# Side-chain preferences of a minibinder against a glutathione transferase

The surface that this binder covers on the glutathione transferase of *Owenia fusiformis* is built largely from loops and helices. It presents several phenylalanine and tryptophan rings, interspersed with lysines and exposed backbone groups. The binder has 79 residues and meets this surface with three helices and a C-terminal loop.

Target sequence: MAEYKLYYFYVRGKGQVIRYVLEDNDVSFEDILVPMWSEEIKQRCLSDQGFYFEDVFNPRLDWLSKEWQELKQKTTFGQVPYLTGPDGLELSECYAILRYFGRKLNLYGNNDIEAAKIDMLLEREHPTLVGVLLSFFKKQDDAARIESTKICDTLAIFQKLLEKNKKGEGYFVGDRVSIADYAMLDLLDACISLSSTMLDAYPTLKAFYDRMASREKIAACKASEKYKSFYVAGNLGRK

Starting binder sequence: PSLLDEHIAKLQDIFDAALDDSSDDPEEALRRFLEQMAREYREFREETDDDDPEAKREFAENMFEFLEAFFLFVNGDDL

In silico complex, binder last:
């Protein structure tokens, strides 16, 4: 019996970091993938039937899947990722869910200073990830897309921060894995999808990425057919 | 630039404008975005020769990708 249910779309987006934490820490969960669209409407868009959103008065939301319409009514903010768990737990917001598991699984540092450093990394990683995800929806060549994210300045800073901890040979904070490390793994995944050579200029981050990606449960996750089917952020042809 | 490329550029412009438009009502933002996309699809279909099915399919695929992208940002806890 699964202890938790994680609801998210068929993408990596802002759900994948949670999947990494749960898999790597052997948390029992059901990964509930929610379709965005009615299959009928999607097929009409891909054929000569066309859209009829304007022609369907109040039910023009019928193009959304029934699964999403039902789930939206249950979620705190009408959004995913959404987590349910023991004792009636219901939790939204990706980084709140991360912090919940950070506390529960002892992935949040050994003291207040380490927890504060983890929070600092999460607060910077979040908008950085959003910028990278948004870039996947631009019709630009890869060089222009990378410049539009300004990711290189941020990666240089993250590399310096990593190097301050055990010369960059361990984790971002402290002496064991934390939710900051999973967040950085997810960001670096997105960066590699943006450009397969992006980490070449950041050897300390590259080595960190390789260590995290080589963890048994992470490697198994990344090798799965489910993971391979996910786009980074949407259906614009990037996996 | 082809007719297809011109219309895809319009989709990109609509998407970029929708991302810049702040709203506290994600459901209404998504509805407006869908209405704009549906209108652009209709205009493309009216301007496109019926004997170019690959252009029609490619446009529909691009439009759906922009719809999915906006859906993710409106409903994915970071709008």
């Amino acid at each position: 019996m699964a202890e938790y249910k994680l609801y998210y779309f068929y993408v990596r987006g802002k759900g994948q970091v949670i999947r990494y934490v749960l898999e790597d820490n052997d948390v029992s969960f059901e990964d509930i993938l929610v379709p965005m669209w009615s299959e009928e409407i999607k097929q009409r868009c891909l054929s000569d039937q066309g859209f009829y959103f304007e022609d369907v008065f109040n039910p023009r939301l019928d193009w959304l899947s029934k699964e999403w319409q039902e789930l939206k009514q249950k979620t705190t903010f009408g959004q995913v990722p959404y987590l349910t768990g023991p004792d009636g737990l219901e939790l939204s917001e990706c980084y709140a869910i991360l912090r919940y598991f950070g506390r529960k699984l002892n992935l949040y540092g050994n003291n207040d200073i380490e927890a504060a450093k983890i929070d600092m990394l999460l607060e910077r990683e979040h908008p950085t990830l959003v910028g990278v995800l948004l870039s996947f929806f631009k019709k630009q060549d890869d060089a222009a897309r990378i410049e539009s994210t300004k990711i290189c300045d941020t990666l240089a800073i993250f590399q310096k921060l990593l190097e301050k901890n055990k010369k960059g040979e361990g984790y971002f904070v402290g002496d064991r894995v934390s939710i900051a490390d999973y967040a950085m793994l997810d960001l670096l995944d997105a960066c590699i999808s943006l450009s397969s050579t992006m980490l070449d200029a950041y050897p300390t981050l590259k080595a960190f990425y390789d260590r995290m990606a080589s963890r048994e449960k992470i490697a198994a996750c990344k090798a799965s057919e489910k993971y391979k089917s996910f786009y980074v952020a949407g259906n614009l042809g990037r996996k | 630039p082809s007719l297809l490329d011109e219309h895809i550029a319009k989709l990109q412009d609509i998407f970029d404008a929708a991302l810049d438009d702040s709203s506290d009502d994600p459901e209404e933002a998504l509805r407006r975005f869908l209405e704009q996309m549906a209108r652009e699809y209709r205009e493309f279909r009216e301007e496109t020769d019926d004997d170019d099915p690959e252009a029609k399919r490619e446009f529909a695929e691009n439009m759906f990708e922009f719809l999915e992208a906006f859906f993710l940002f409106v409903n994915g806890d970071d709008l």

All structures and changes in binding described here are computational predictions, not experimental observations. Each variant is made from the running best, initially the starting design, and its substitutions are carried forward only if it outperforms that design.

## 1. Position 66

Substituting F to L at position 66 leaves the modelled interaction about as strong as before. Both side chains, in helix 3, only graze target F137, which suggests that the ring offers little here that leucine cannot supply.

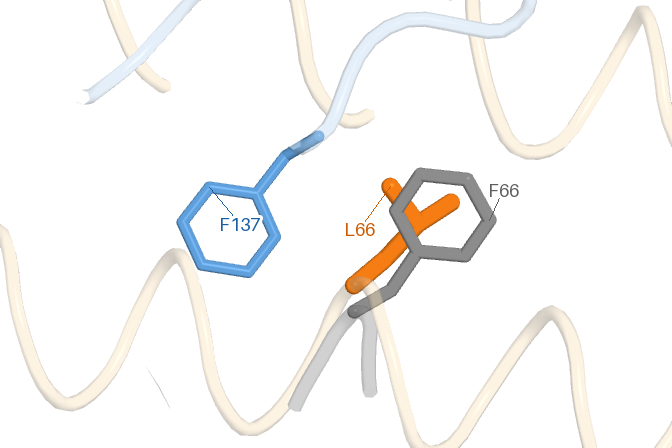
F to L at position 66 beside target F137, with the old side chain in gray, the new one in orange and the target in blue. Each close-up shows one of several predicted models, with close polar atoms joined by dashes; a bond that most other predictions lack is treated as absent in the text.

## 2. Positions 73 and 77

With F to H at position 73 and D to G at position 77, the variant matches the starting design in silico. Helix 3 loses its packing against target L134. In the terminal loop, glycine gives up a salt bridge to target K14 and several other contacts, making only a backbone hydrogen bond to that lysine. It also removes a negative charge near target E93, so losses and gains may cancel.

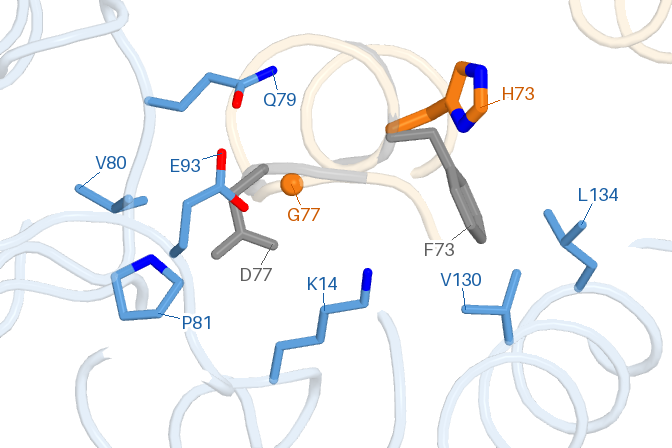
F to H at position 73 and D to G at position 77, with target K14, V80, E93 and L134.

## 3. Positions 45 and 72

R to S at position 45 and L to V at position 72 make no appreciable difference to the modelled interaction. The arginine in helix 2 had only brushed the target. In helix 3, valine no longer reaches target V11 but still meets F9 and M36, apparently preserving enough hydrophobic contact.

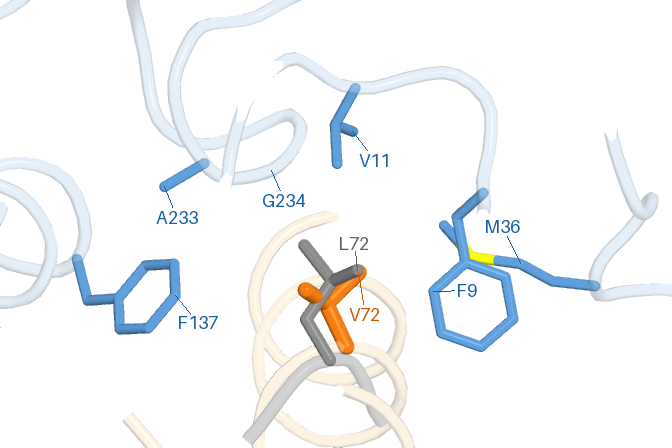
L to V at position 72, with target F9, V11 and M36.

## 4. Positions 27 and 76

The variant combining E to D at position 27 and G to S at position 76 outperforms the starting design in silico. In helix 2, the shorter acid turns simple contact with target K72 into a salt bridge. In the loop, serine makes a backbone hydrogen bond to target Q79, which glycine scarcely touched. Either polar contact could account for the gain, and both substitutions enter the running best.

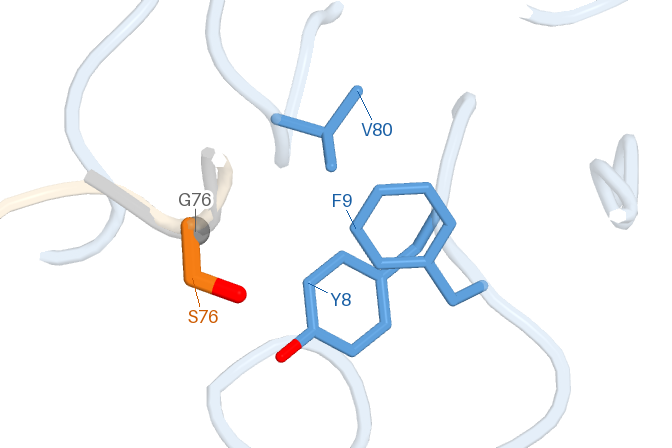
G to S at position 76, with target Y8, F9 and V80.

## 5. Position 68

With E to K at position 68, the modelled interaction gets weaker. This helix 3 residue still lies against target W37 and now reaches C45, but elsewhere binder D27 loses its salt bridge and helix 2 loses packing on target V56 and F57. Reversing the charge may disturb how the binder sits, although the local contacts do not show why.

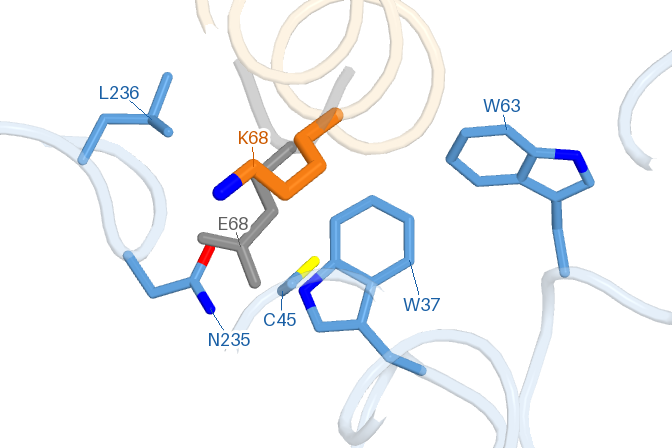
E to K at position 68, with target W37, C45 and N235.

## 6. Positions 8 and 62

I to V at position 8 and N to H at position 62 leave the variant level with the running best in silico. Histidine in helix 3 preserves the hydrogen bond to target K139, and valine in helix 1 settles against the same lysine. Both substitutions retain the general chemistry of their sites, which may explain the tolerance.

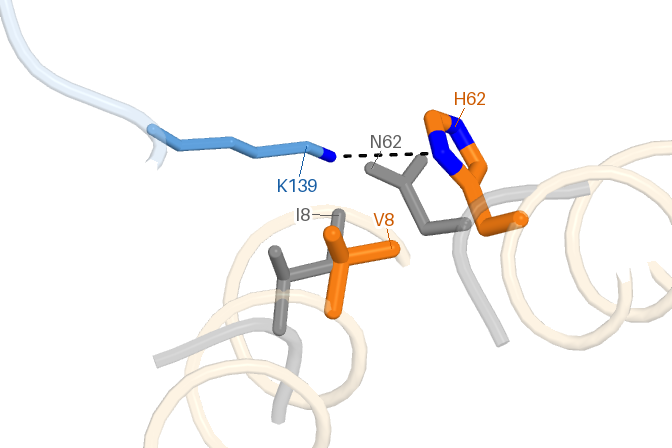
I to V at position 8 and N to H at position 62, around target K139.

## 7. Positions 31 and 35

The modelled interaction holds steady after R to E at position 31 and E to R at position 35. Both helix 2 residues move their contact from target F57 to P59. The exchange conserves net charge, and neither residue forms a salt bridge with the target, so the order of these charges seems unimportant.

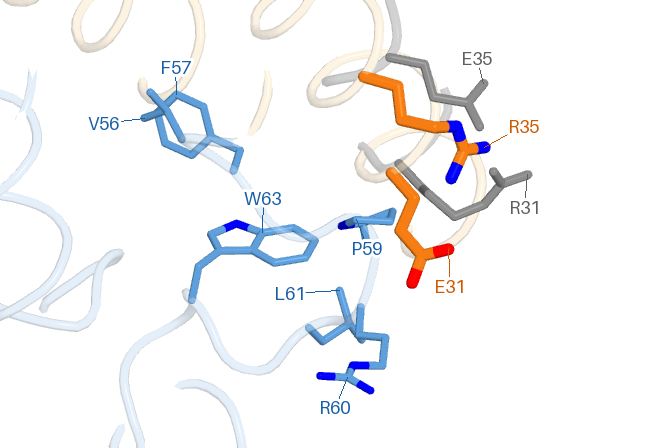
R to E at position 31 and E to R at position 35, with target F57 and P59.

## 8. Positions 57 and 68

Pairing R to H at position 57 with E to K at position 68 gives a variant that underperforms in silico. Binder residue 57 stays at the margin of the interface, while the lysine again meets target W37 and C45. The binder shifts, bringing helix 3 onto target W63 and costing helix 1 contacts with target F137, K138 and K139. Since the lysine is unfavorable alone, it is the likelier cause.

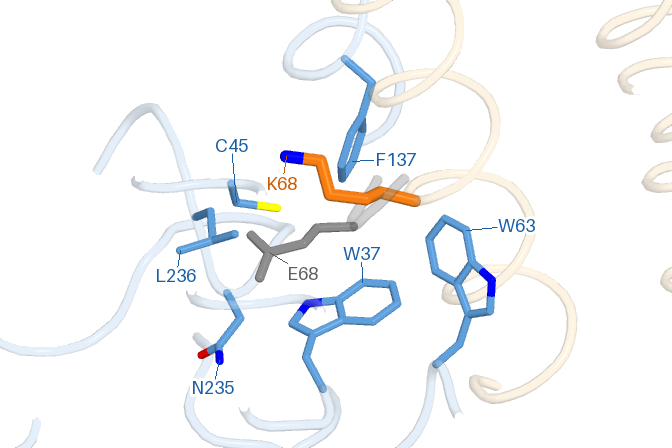
E to K at position 68, with target W37, C45, W63 and F137.

## 9. Positions 34 and 66

L to A at position 34 and F to L at position 66 have little net effect on the modelled interaction. Alanine in helix 2 touches target F57 in place of V56, and binder residue 66 loses its packing on target K139. The bulk of the two original side chains appears dispensable in this setting.

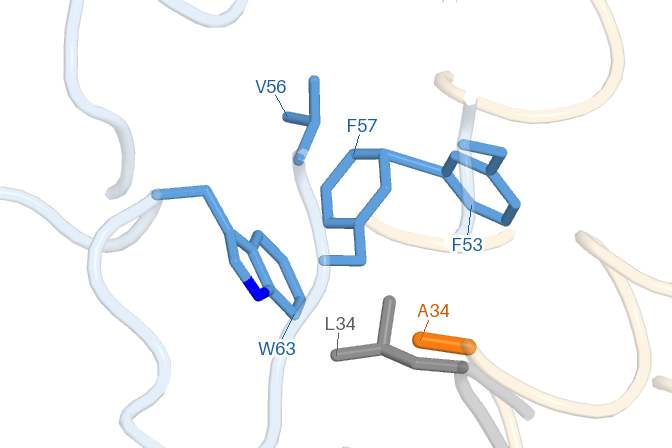
L to A at position 34, with target V56, F57 and W63.

## 10. Position 12

The variant with Q to R at position 12 ties with the running best in silico. From helix 1, arginine keeps the hydrogen bond to the backbone of target F137 but trades the one to K139 for packing. Binder D16 loses its salt bridge to target K138, perhaps offset by new hydrophobic contacts with target L236.

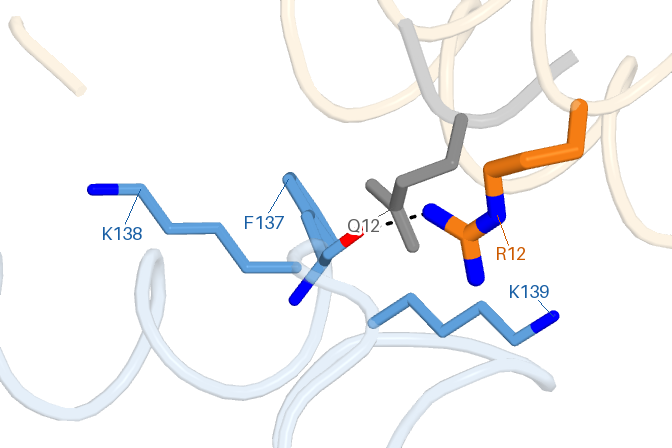
Q to R at position 12, with target F137, K138 and K139.

## 11. Position 15

After F to Y at position 15, the modelled interaction is essentially unchanged. The ring stays on target F137 and reaches L236, while the added hydroxyl bonds to the backbone of F137. Nearby, binder Q12 loses its hydrogen bond to target K139, so helix 1 seems to redistribute its contacts without a net gain.

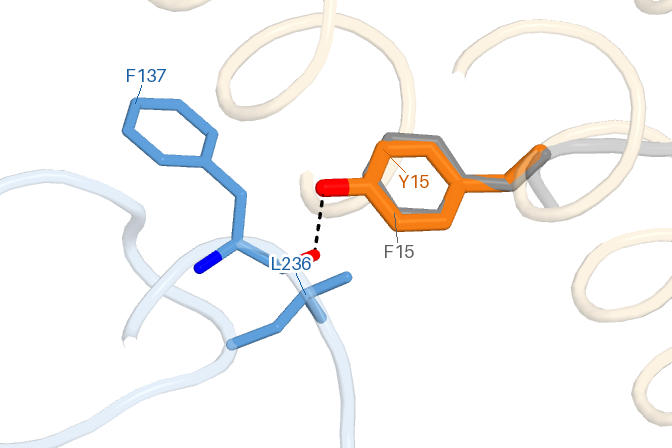
F to Y at position 15, with target F137 and L236 and the old binder laid onto the new pose.

## 12. Positions 56 and 73

With K to I at position 56 and F to H at position 73, the modelled interaction gets stronger. Neither new helix 3 residue keeps a persistent contact with the target, and the old ones only skimmed target D48 and L134, respectively. Elsewhere, binder A60 gains packing on target F51 and binder S76 on target Y8, while other contacts lapse. The contacts do not clearly explain the gain or assign it to either substitution. Both are carried forward.

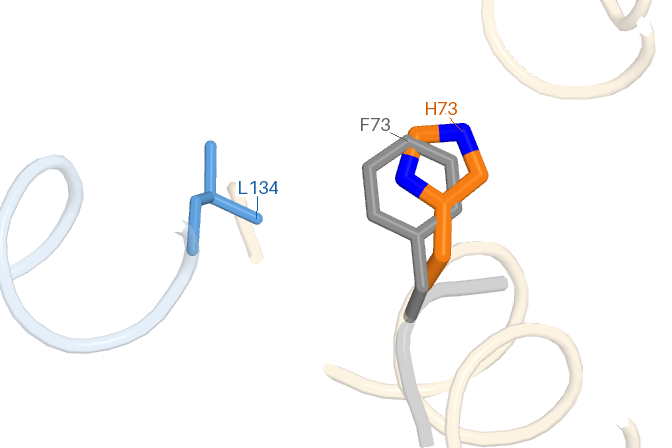
F to H at position 73, beside target L134.

## 13. Positions 12 and 64

Q to N at position 12 and F to L at position 64 together underperform the new running best in silico. Asparagine retains the hydrogen bond to the backbone of target K139, though it leaves K138. Leucine in helix 3 still meets target W37 and C45 and adds F53. Leucine may fit against tryptophan less well than a ring does, but the contacts reveal no clear cause.

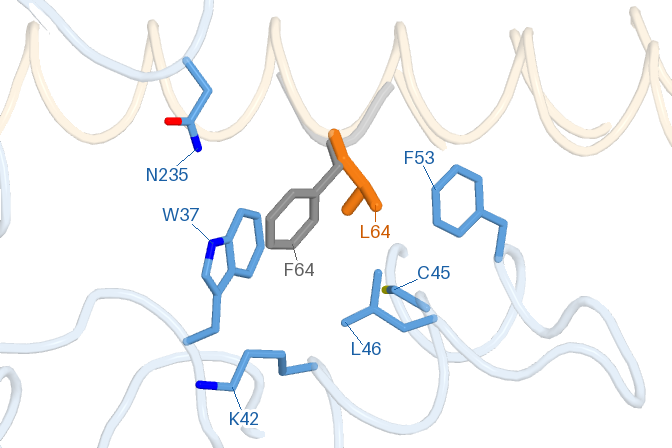
F to L at position 64, with target W37, C45 and F53.

## 14. Positions 30 and 60

With L to E at position 30 and A to P at position 60, the modelled interaction gets much weaker. Glutamate in helix 2 abandons the hydrophobic contact with target W63. Proline meets target F53 instead of F51, and lacks the amide hydrogen that would support helix 3. Binder D27, E68 and F71 also lose contacts. Lost packing, a strained helix or both could be responsible.

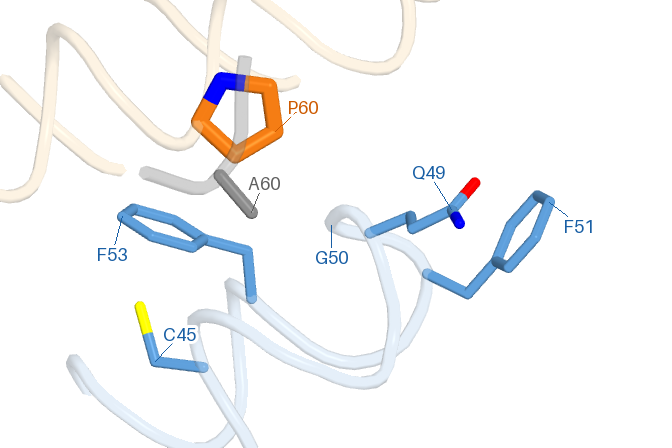
A to P at position 60, with target F51 and F53.

## 15. Position 75

On its own, N to M at position 75 underperforms in silico. At the end of helix 3, methionine preserves the packing on target F9 and W68 and the backbone pairing with target V80, but merely rests against target K72, to which asparagine was hydrogen bonded. The site therefore appears to favor a good hydrogen-bond acceptor over added hydrophobic bulk.

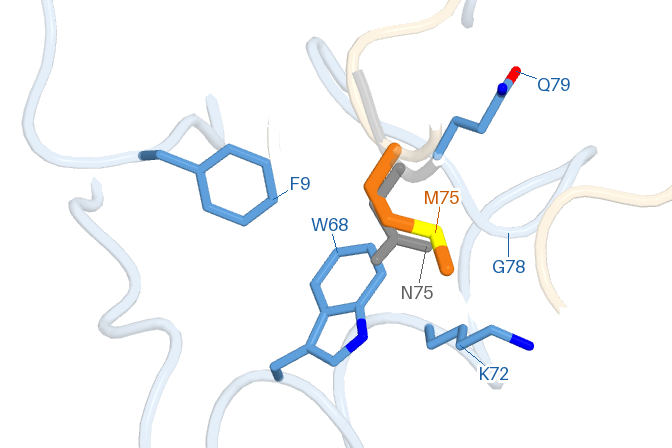
N to M at position 75, with target F9, W68 and K72.

## 16. Positions 65 and 71

The variant carrying E to I at position 65 and F to L at position 71 underperforms by a wide margin in silico. Isoleucine cannot form the salt bridge to target K139. Further along helix 3, leucine keeps target M36, W37 and L64 but loses the rings of F9 and W68, and helix 1 sheds contacts too. Both the charge pair and the aromatic packing plausibly matter, though their effects cannot be separated.

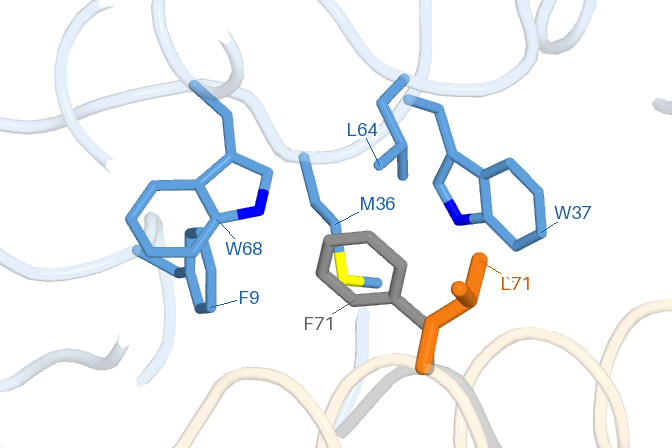
F to L at position 71, among target F9, M36, W37, L64 and W68.

## 17. Positions 57 and 77

R to S at position 57 and D to N at position 77 make the modelled interaction weaker. Serine removes only a glancing contact with target D48. Asparagine gains hydrogen bonds to target Q79 and E93 but forfeits the salt bridge to K14 and the bonds to the backbone of V80 and C94. That exchange may be costly, yet glycine at position 77 is tolerated in variant 2, alongside a different substitution, so an effect of position 57 remains possible.

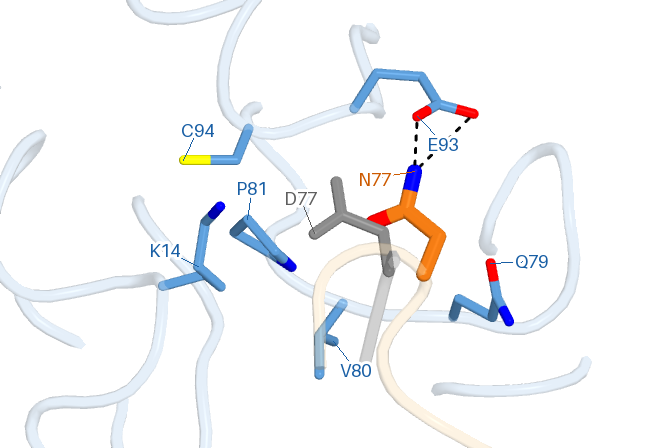
D to N at position 77, with target K14, Q79, V80, E93 and C94.

## 18. Position 34

Substituting L to R at position 34 outperforms the running best in silico and is retained. Arginine keeps the packing of helix 2 on target F57 and W63 and adds a hydrogen bond to the backbone of target V56. Its long aliphatic stem probably stands in for leucine while its tip reaches a carbonyl, which neither leucine nor the alanine of variant 9 can bond with through its side chain. Binder M37 also gains packing on target F57, and binder I56 and R57 on target F53, although contacts with target F51 are lost.

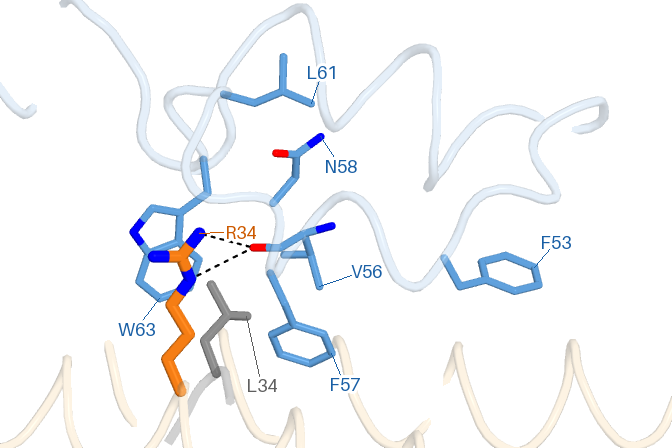
L to R at position 34, with target F53, V56, F57 and W63.

## The final design and what the target favors

The best design overall is variant 18, which far outperforms the start in silico. It carries E to D at position 27, L to R at position 34, K to I at position 56, F to H at position 73 and G to S at position 76.

Final binder sequence: PSLLDEHIAKLQDIFDAALDDSSDDPDEALRRFREQMAREYREFREETDDDDPEAIREFAENMFEFLEAFFLHVNSDDL

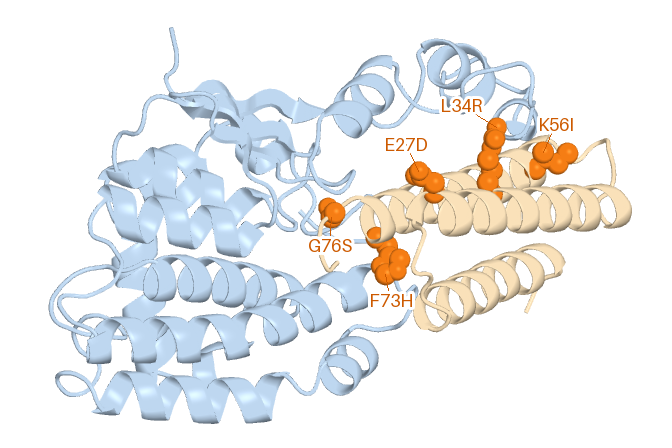
The whole final complex, with the target in pale blue, the binder in pale orange and the side chains that differ from the start as orange spheres.

The predictions favor a hydrophobic center on helix 3, where binder F64, L67 and F71 meet target aromatics including F9, W37, F53 and W68. Helix 2 extends this surface with a nonpolar residue at position 30 against target W63, and an arginine at position 34 that both packs and hydrogen bonds.

Around this center, the predictions favor polar partners for the target's lysines: aspartate at position 27 for K72, asparagine at 75 for the same lysine, glutamate at 65 for K139 and, less certainly, aspartate at 77 for K14. Serine at 76 hydrogen bonds to target Y8, and isoleucine at 56 with histidine at 73 is favored as a pair. Binder positions 8, 15, 31, 35, 45, 62, 66 and 72 tolerate the substitutions tried.

The predictions argue most directly against lysine at position 68 and methionine at 75. On the less specific evidence of paired substitutions, they also disfavor a negative charge at 30, proline at 60, loss of the acid at 65, and leucine in place of the rings at 64 and 71.